The starting design was a 63-residue helical minibinder set against a hemerythrin-like domain-containing protein from Sulfurimonas.

Target sequence: MFFSFFSSKNQKLVKKWKSEHEEMVISAHKIIAAYSLDDKDSVRKELITLRKLALEHLMLEDIELFKLLREDKDLEENTEEKIREFRDTFRDTKSSLLDFLREYTQEDAQLDKRFFDIFSNIVSVLSKRIDFEENNLYISLEEK

Starting binder sequence: MTFEELVDEAEEFAASGNDEAKEERKKKLMDALEDFYLEYMKNGEIDDDDAEALFAIFRILEQ

The binder met the target mainly through its second and third helices. On helix 2, the acidic D31, E34 and D35 formed salt bridges with the target's R102, and D31 and E34 also reached its R51. Farther along, the binder's Y37, L38, Y40 and M41 lay against a surface that included target L58, M59, D62, F66 and L98. After a short loop, helix 3 placed D48 by the target's R70, and A51, F55 and F58 along a largely nonpolar stretch from target L55 to I63.

All structures and effects described here were computed by comparing predicted complexes, and none was measured.

## Variant 1: position 62

Mutating E to K at position 62 left predicted affinity about the same. The binder's glutamate on helix 3 had no consistent partner, whereas the lysine formed a salt bridge with the target's E56, and binder L54 came against target I63. An exposed ion pair may gain little over contact with water. The starting design remained the current lead.

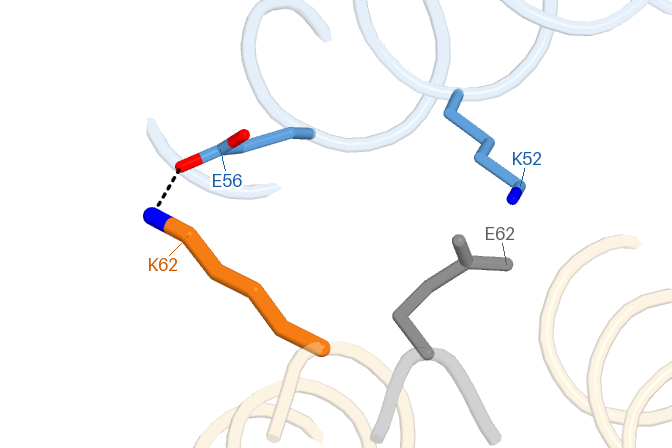
E to K at binder position 62 near target K52 and E56, with the old side chain gray, the new one orange and the target's residues blue. These views use one predicted model apiece and draw its polar contacts as dashes; the discussion ignores those that don't recur across predictions.

## Variant 2: position 31

With D changed to N at position 31, the design was predicted to bind better. The aspartate on helix 2 had formed salt bridges with target R51 and R102. Asparagine gave these up but hydrogen-bonded to R51, and it kept both the close contact and the backbone hydrogen bond with R102. Binder M41 also gained a backbone hydrogen bond to target R91.

The contacts do not fully explain the gain. Possibly the binder's E34 and D35 already supplied enough negative charge, so that a neutral amide eased repulsion among the acids while preserving polar contact. This variant became the current lead.

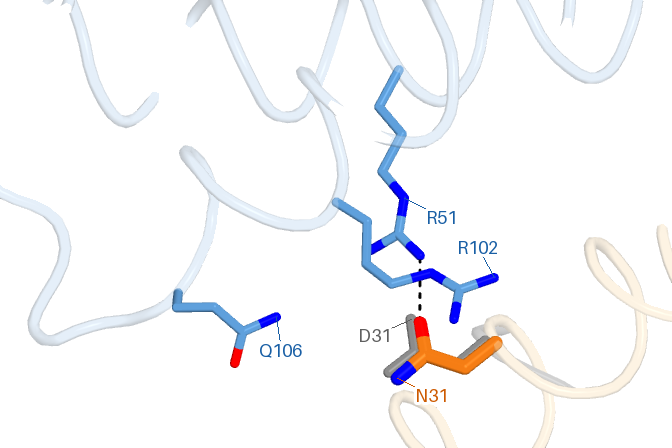
D to N at binder position 31, with target R51, R102 and Q106.

## Variant 3: position 37

Predicted affinity fell when Y was replaced by V at position 37. From helix 2, the tyrosine had touched target L55, L58, M59, D62 and L98, hydrogen-bonding to D62 and to the backbone of L58. The short valine reached only L55 and M59. Binder Y40 picked up hydrogen bonds to target D62 and R87, but these apparently could not replace the tyrosine's reach and hydroxyl group. The mutation was dropped.

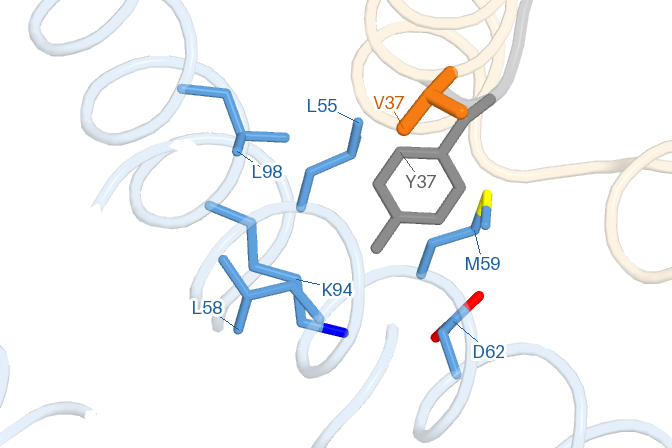
Y to V at binder position 37, with target L55, L58, M59, D62, K94 and L98.

## Variant 4: position 45

The mutation of E to F at position 45 made little difference to predicted binding. In the binder's loop, the glutamate had only grazed target F66, and the phenylalanine found no lasting contact. An aromatic ring presumably helps only where it can settle against a partner. The current lead was unchanged.

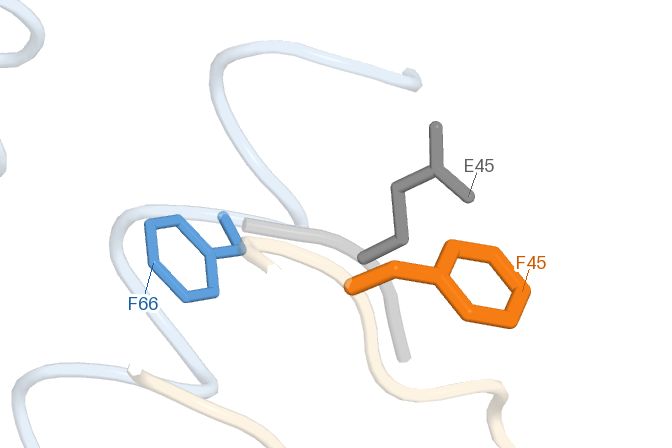
E to F at binder position 45, with target F66.

## Variant 5: position 44

Exchanging G for E at position 44 was computed to be roughly neutral. The loop glycine had scarcely met target F66 and R87, while the glutamate lay against both and formed a salt bridge with R87. However, it also sat near the target's acidic D88, and the binder lost the M41 backbone hydrogen bond to target R91 and the I46 contact with target F66. Gains and losses may have cancelled, and the glycine was retained.

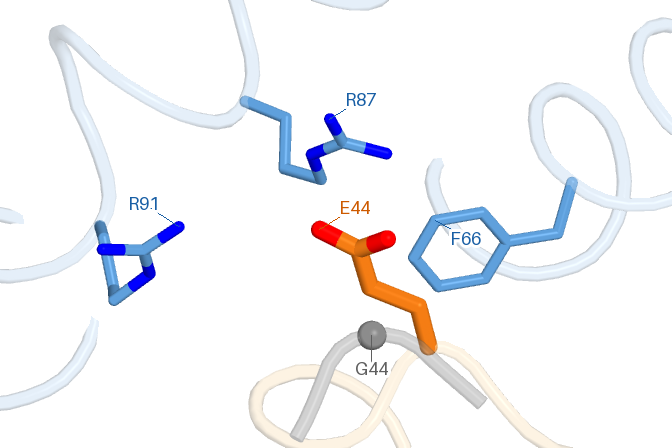
G to E at binder position 44, with target F66, R87 and R91.

## Variant 6: position 35

The variant with D changed to A at position 35 was expected to be a weaker binder. The aspartate on helix 2 had formed a salt bridge with target R102, which alanine cannot do. The new complex could not be placed reliably, so the lost ion pair is a plausible but unconfirmed cause. D35 stayed in the binder.

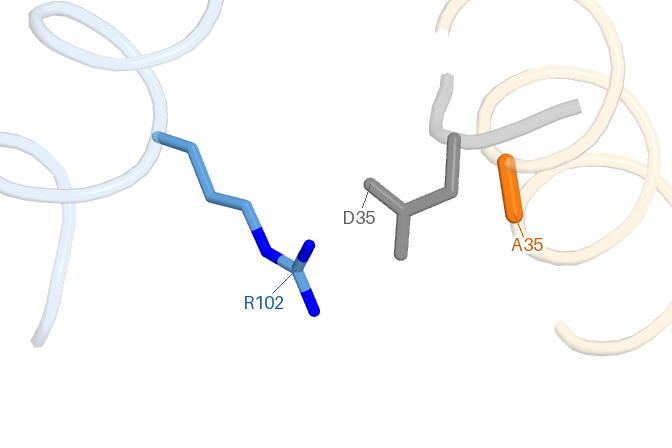
D to A at binder position 35, with target R102.

## Variant 7: position 37

Substituting Y with L at position 37 was computed to be unfavorable. Like valine, leucine touched only target L55 and M59, giving up the tyrosine's hydrogen bonds and its contacts with target L58, D62 and L98. Binder M41 shifted from target D62 toward K94 and L98. A larger aliphatic group thus seemed no substitute for a ring with a polar tip, and the tyrosine was kept.

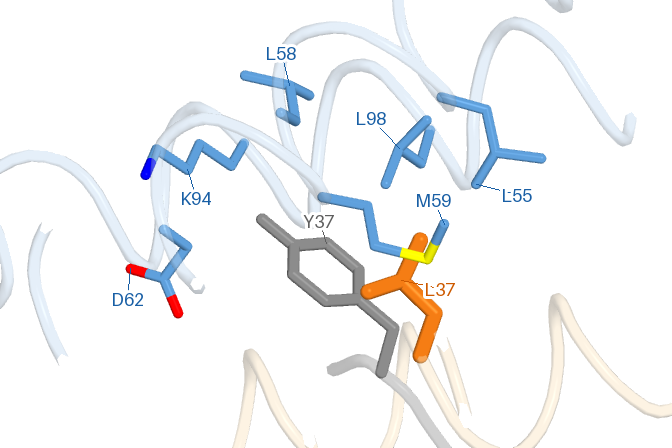
Y to L at binder position 37, with target L55, L58, M59, D62, K94 and L98.

## Variant 8: position 31

Changing N to I at position 31 lowered predicted affinity. The asparagine had hydrogen-bonded to target R51 and rested against R102. The variant had no dependable modelled arrangement, but a branched hydrocarbon offers arginine no side-chain hydrogen bond and probably suits this polar site poorly. The mutation was not carried forward.

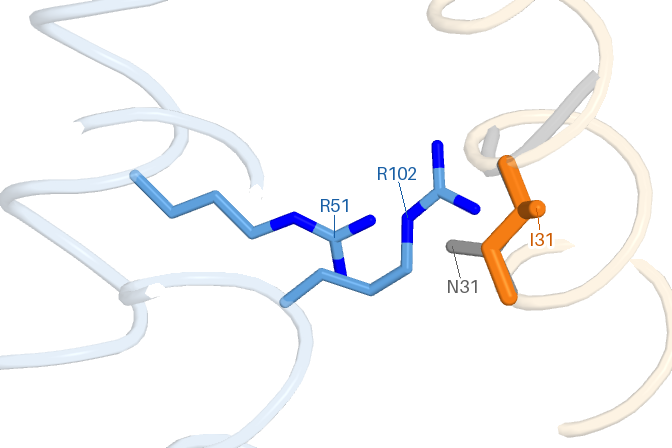
N to I at binder position 31, with the variant overlaid on the earlier design's pose near target R51 and R102.

## Variant 9: position 42

Predicted affinity held about level when K became R at position 42. Both side chains, late in helix 2, lay against target R91. Swapping one long, positive residue for another preserved the contact and evidently added little, so the current lead stood.

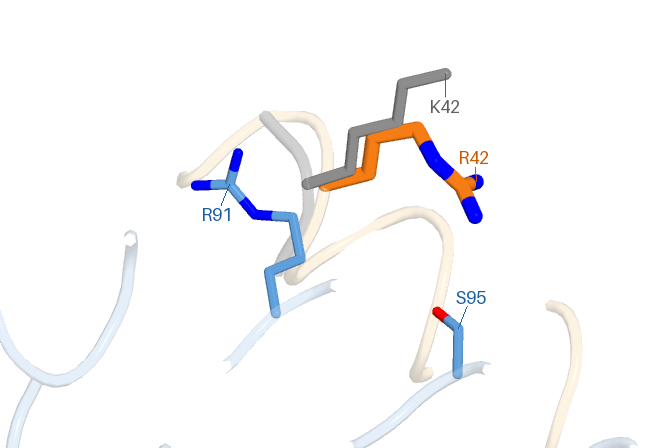
K to R at binder position 42, with target R91 and S95.

## Variant 10: position 37

With Y mutated to M at position 37, the design was predicted to bind worse. Its position on the target was too uncertain for new contacts to be read. Methionine is long and flexible, but like valine and leucine it lacks the ring and hydroxyl that had engaged target L58 and D62, which may account for the loss. It was set aside.

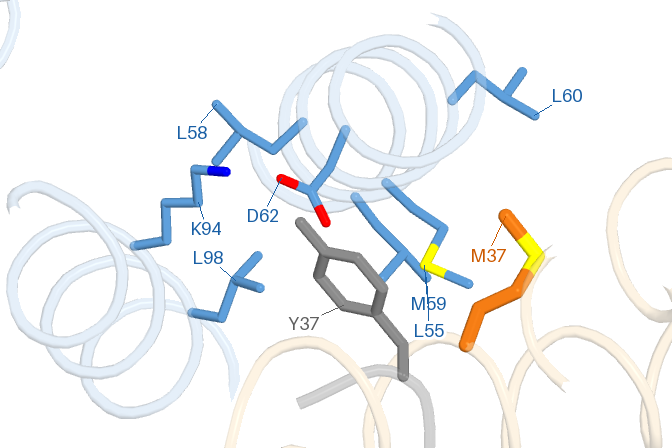
Y to M at binder position 37, with target L55, L58, M59, L60, D62, K94 and L98.

## Variant 11: position 31

Replacing N with Y at position 31 decreased predicted affinity. The tyrosine leaned against target R51 but lost the asparagine's hydrogen bond to it and all contact with R102. At the other end of the interface, the salt bridge from binder D48 to target R70 disappeared. Together with the isoleucine result, this suggested that the site preferred a compact polar side chain, and N31 remained in the binder.

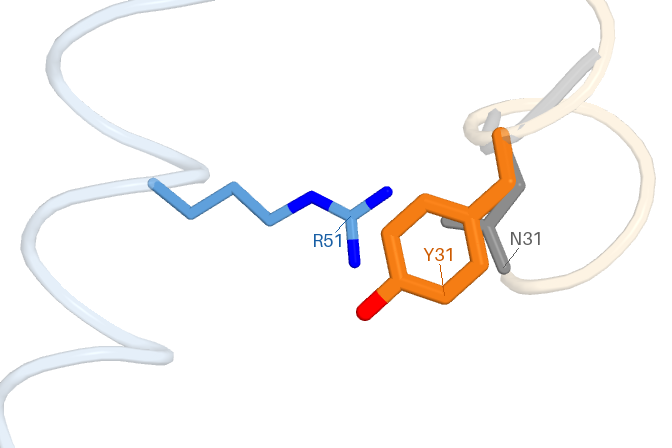
N to Y at binder position 31, with the old binder overlaid on the new pose near target R51.

## Variant 12: position 45

The mutation of E to I at position 45 had no clear effect on predicted binding. Like phenylalanine, isoleucine made no persistent contact where the glutamate had brushed target F66. This loop position appeared to lie outside the working interface, and the mutation was not kept.

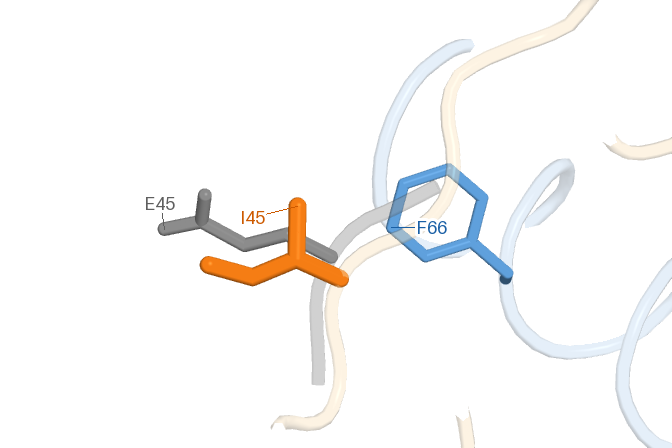
E to I at binder position 45, with target F66.

## Variant 13: position 42

Changing K to Q at position 42 gave a variant expected to bind about as well as the current lead. Glutamine kept the contact with target R91, and binder R59 gained a salt bridge with target E56. Removing a positive charge beside an arginine might have helped, but the charge here seemed to matter little. The lysine stayed.

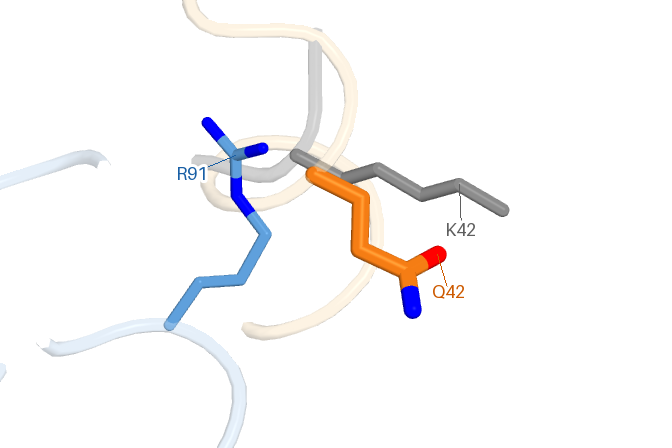
K to Q at binder position 42, with target R91.

## Variant 14: position 34

Predicted affinity fell with the mutation of E to D at position 34. Aspartate preserved the salt bridges from helix 2 to target R51 and R102 but, being one methylene shorter, no longer touched target L55. Binder M41 also moved from target D62 toward R91 and K94. The glutamate's length therefore appeared to matter even with charge held constant, and it was retained.

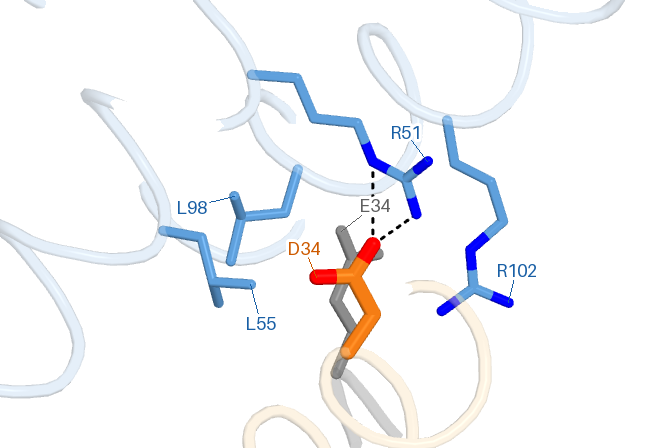
E to D at binder position 34, with target R51, L55, L98 and R102.

## Variant 15: position 42

Mutating K to P at position 42 left predicted affinity essentially unchanged. Proline only skimmed target R87 and R91, and binder M41 lost its backbone hydrogen bond to R91, while binder Y37 gained a hydrogen bond to target K94. Proline usually disrupts helices, but may have been tolerated so near the end of this one. The current lead carried on without it.

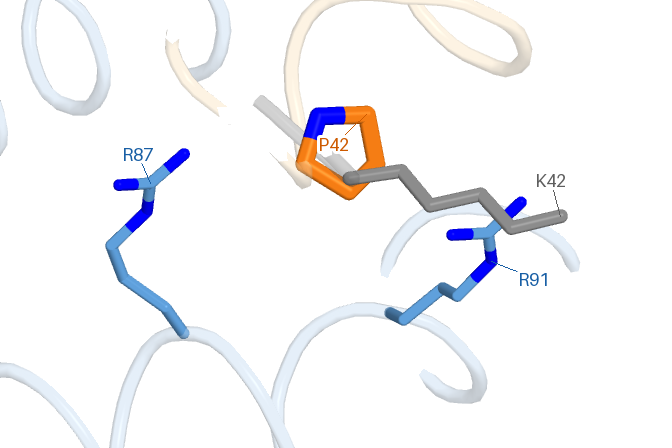
K to P at binder position 42, with the old binder overlaid on the new pose near target R87 and R91.

## Variant 16: position 48

Predicted affinity rose when D was replaced by L at position 48. Early in helix 3, the aspartate had formed a salt bridge with target R70 but had also sat close to the like-charged E71. Leucine instead nestled against target F66 and K67, whose long side chain is mostly hydrocarbon. Binder L33 gained contacts with target L55 and M59, although binder F58 lost touch with M59.

Covering nonpolar surface and removing a repulsion probably outweighed the lost ion pair. This variant, which also carried N31, became the current lead.

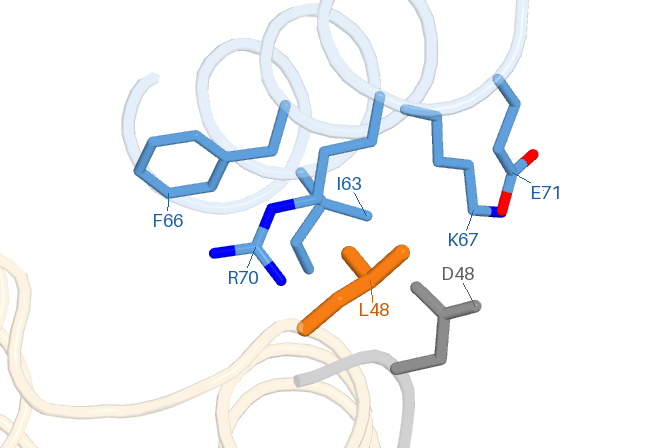
D to L at binder position 48, with target I63, F66, K67, R70 and E71.

## Variant 17: position 46

The variant with I changed to Y at position 46 was expected to be a stronger binder. In the current lead, this loop isoleucine had no stable contact with the target. Tyrosine reached target F66 and D62 and hydrogen-bonded to the latter. Nearby, binder L48 gained contact with target I63 and binder A51 with target F66, though a salt bridge from binder E52 to target K67 was lost.

A ring with a hydroxyl seemed well matched to a patch where an aromatic residue adjoins an acid. With Y46 added to N31 and L48, this variant became the current lead.

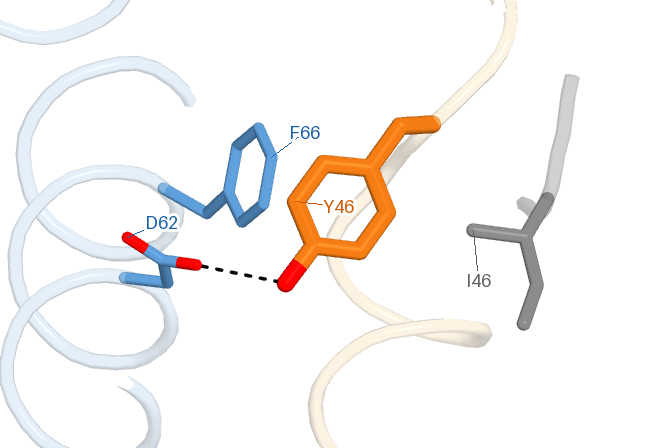
I to Y at binder position 46, with the old binder overlaid on the new pose near target D62 and F66.

## Variant 18: position 37

Exchanging Y for W at position 37 was computed to be unfavorable. Tryptophan touched target M59 and D62 but lost the tyrosine's hydrogen bonds and its contacts with target L55, L58 and L98. The recently gained contacts of binder L48 with target I63 and binder A51 with target F66 also vanished. Aromatic character alone was apparently insufficient, and all the replacements at this position pointed to tyrosine's particular shape and hydroxyl. The mutation was discarded.

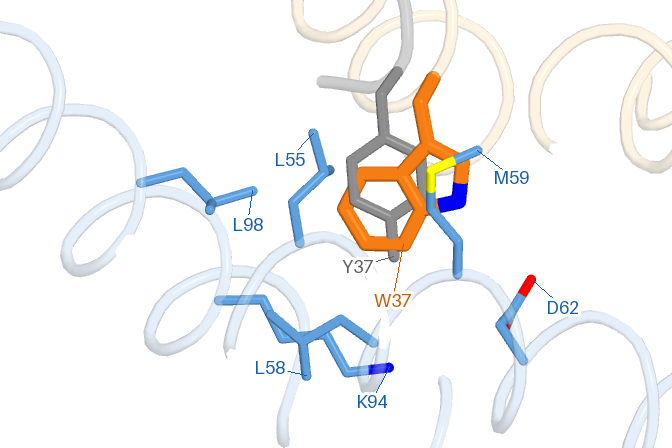
Y to W at binder position 37, with target L55, L58, M59, D62, K94 and L98.

## The final design and the target's preferences

The best design was variant 17, which combined D to N at position 31, D to L at position 48 and I to Y at position 46. It was predicted to bind far better than the starting design, and its interface was modelled with confidence.

Final binder sequence: MTFEELVDEAEEFAASGNDEAKEERKKKLMNALEDFYLEYMKNGEYDLDDAEALFAIFRILEQ

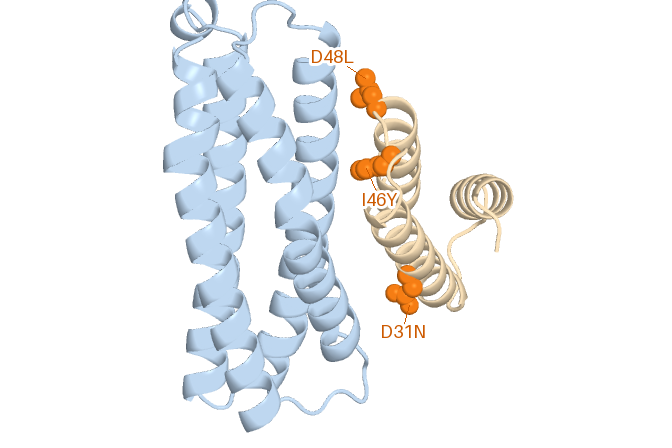
The whole final complex, with the target pale blue, the binder pale orange and the side chains that differ from the start as orange spheres.

At the target's R51 and R102, the predictions favored a compact, neutral amide at binder position 31, a full-length glutamate at 34 and an aspartate at 35. In the center, they favored tyrosine at binder position 37, with its ring among the target's nonpolar side chains and hydrogen bonds to target D62 and the L58 backbone. Around target F66, they favored another tyrosine at binder position 46, also bonded to D62, and a nonpolar leucine at 48. The binder's L38, M41, A51, F55 and F58 supplied further nonpolar contact, although they were never varied.

The predictions argued against replacing the binder's Y37, putting a bulky or hydrophobic residue at 31, shortening E34 or removing the acid at 35. Mutations at binder positions 42, 44, 45 and 62 offered little, even when they created a salt bridge. Overall, the computed interface favored side chains that fitted the local surface and met its polar groups over those that simply added charge or bulk.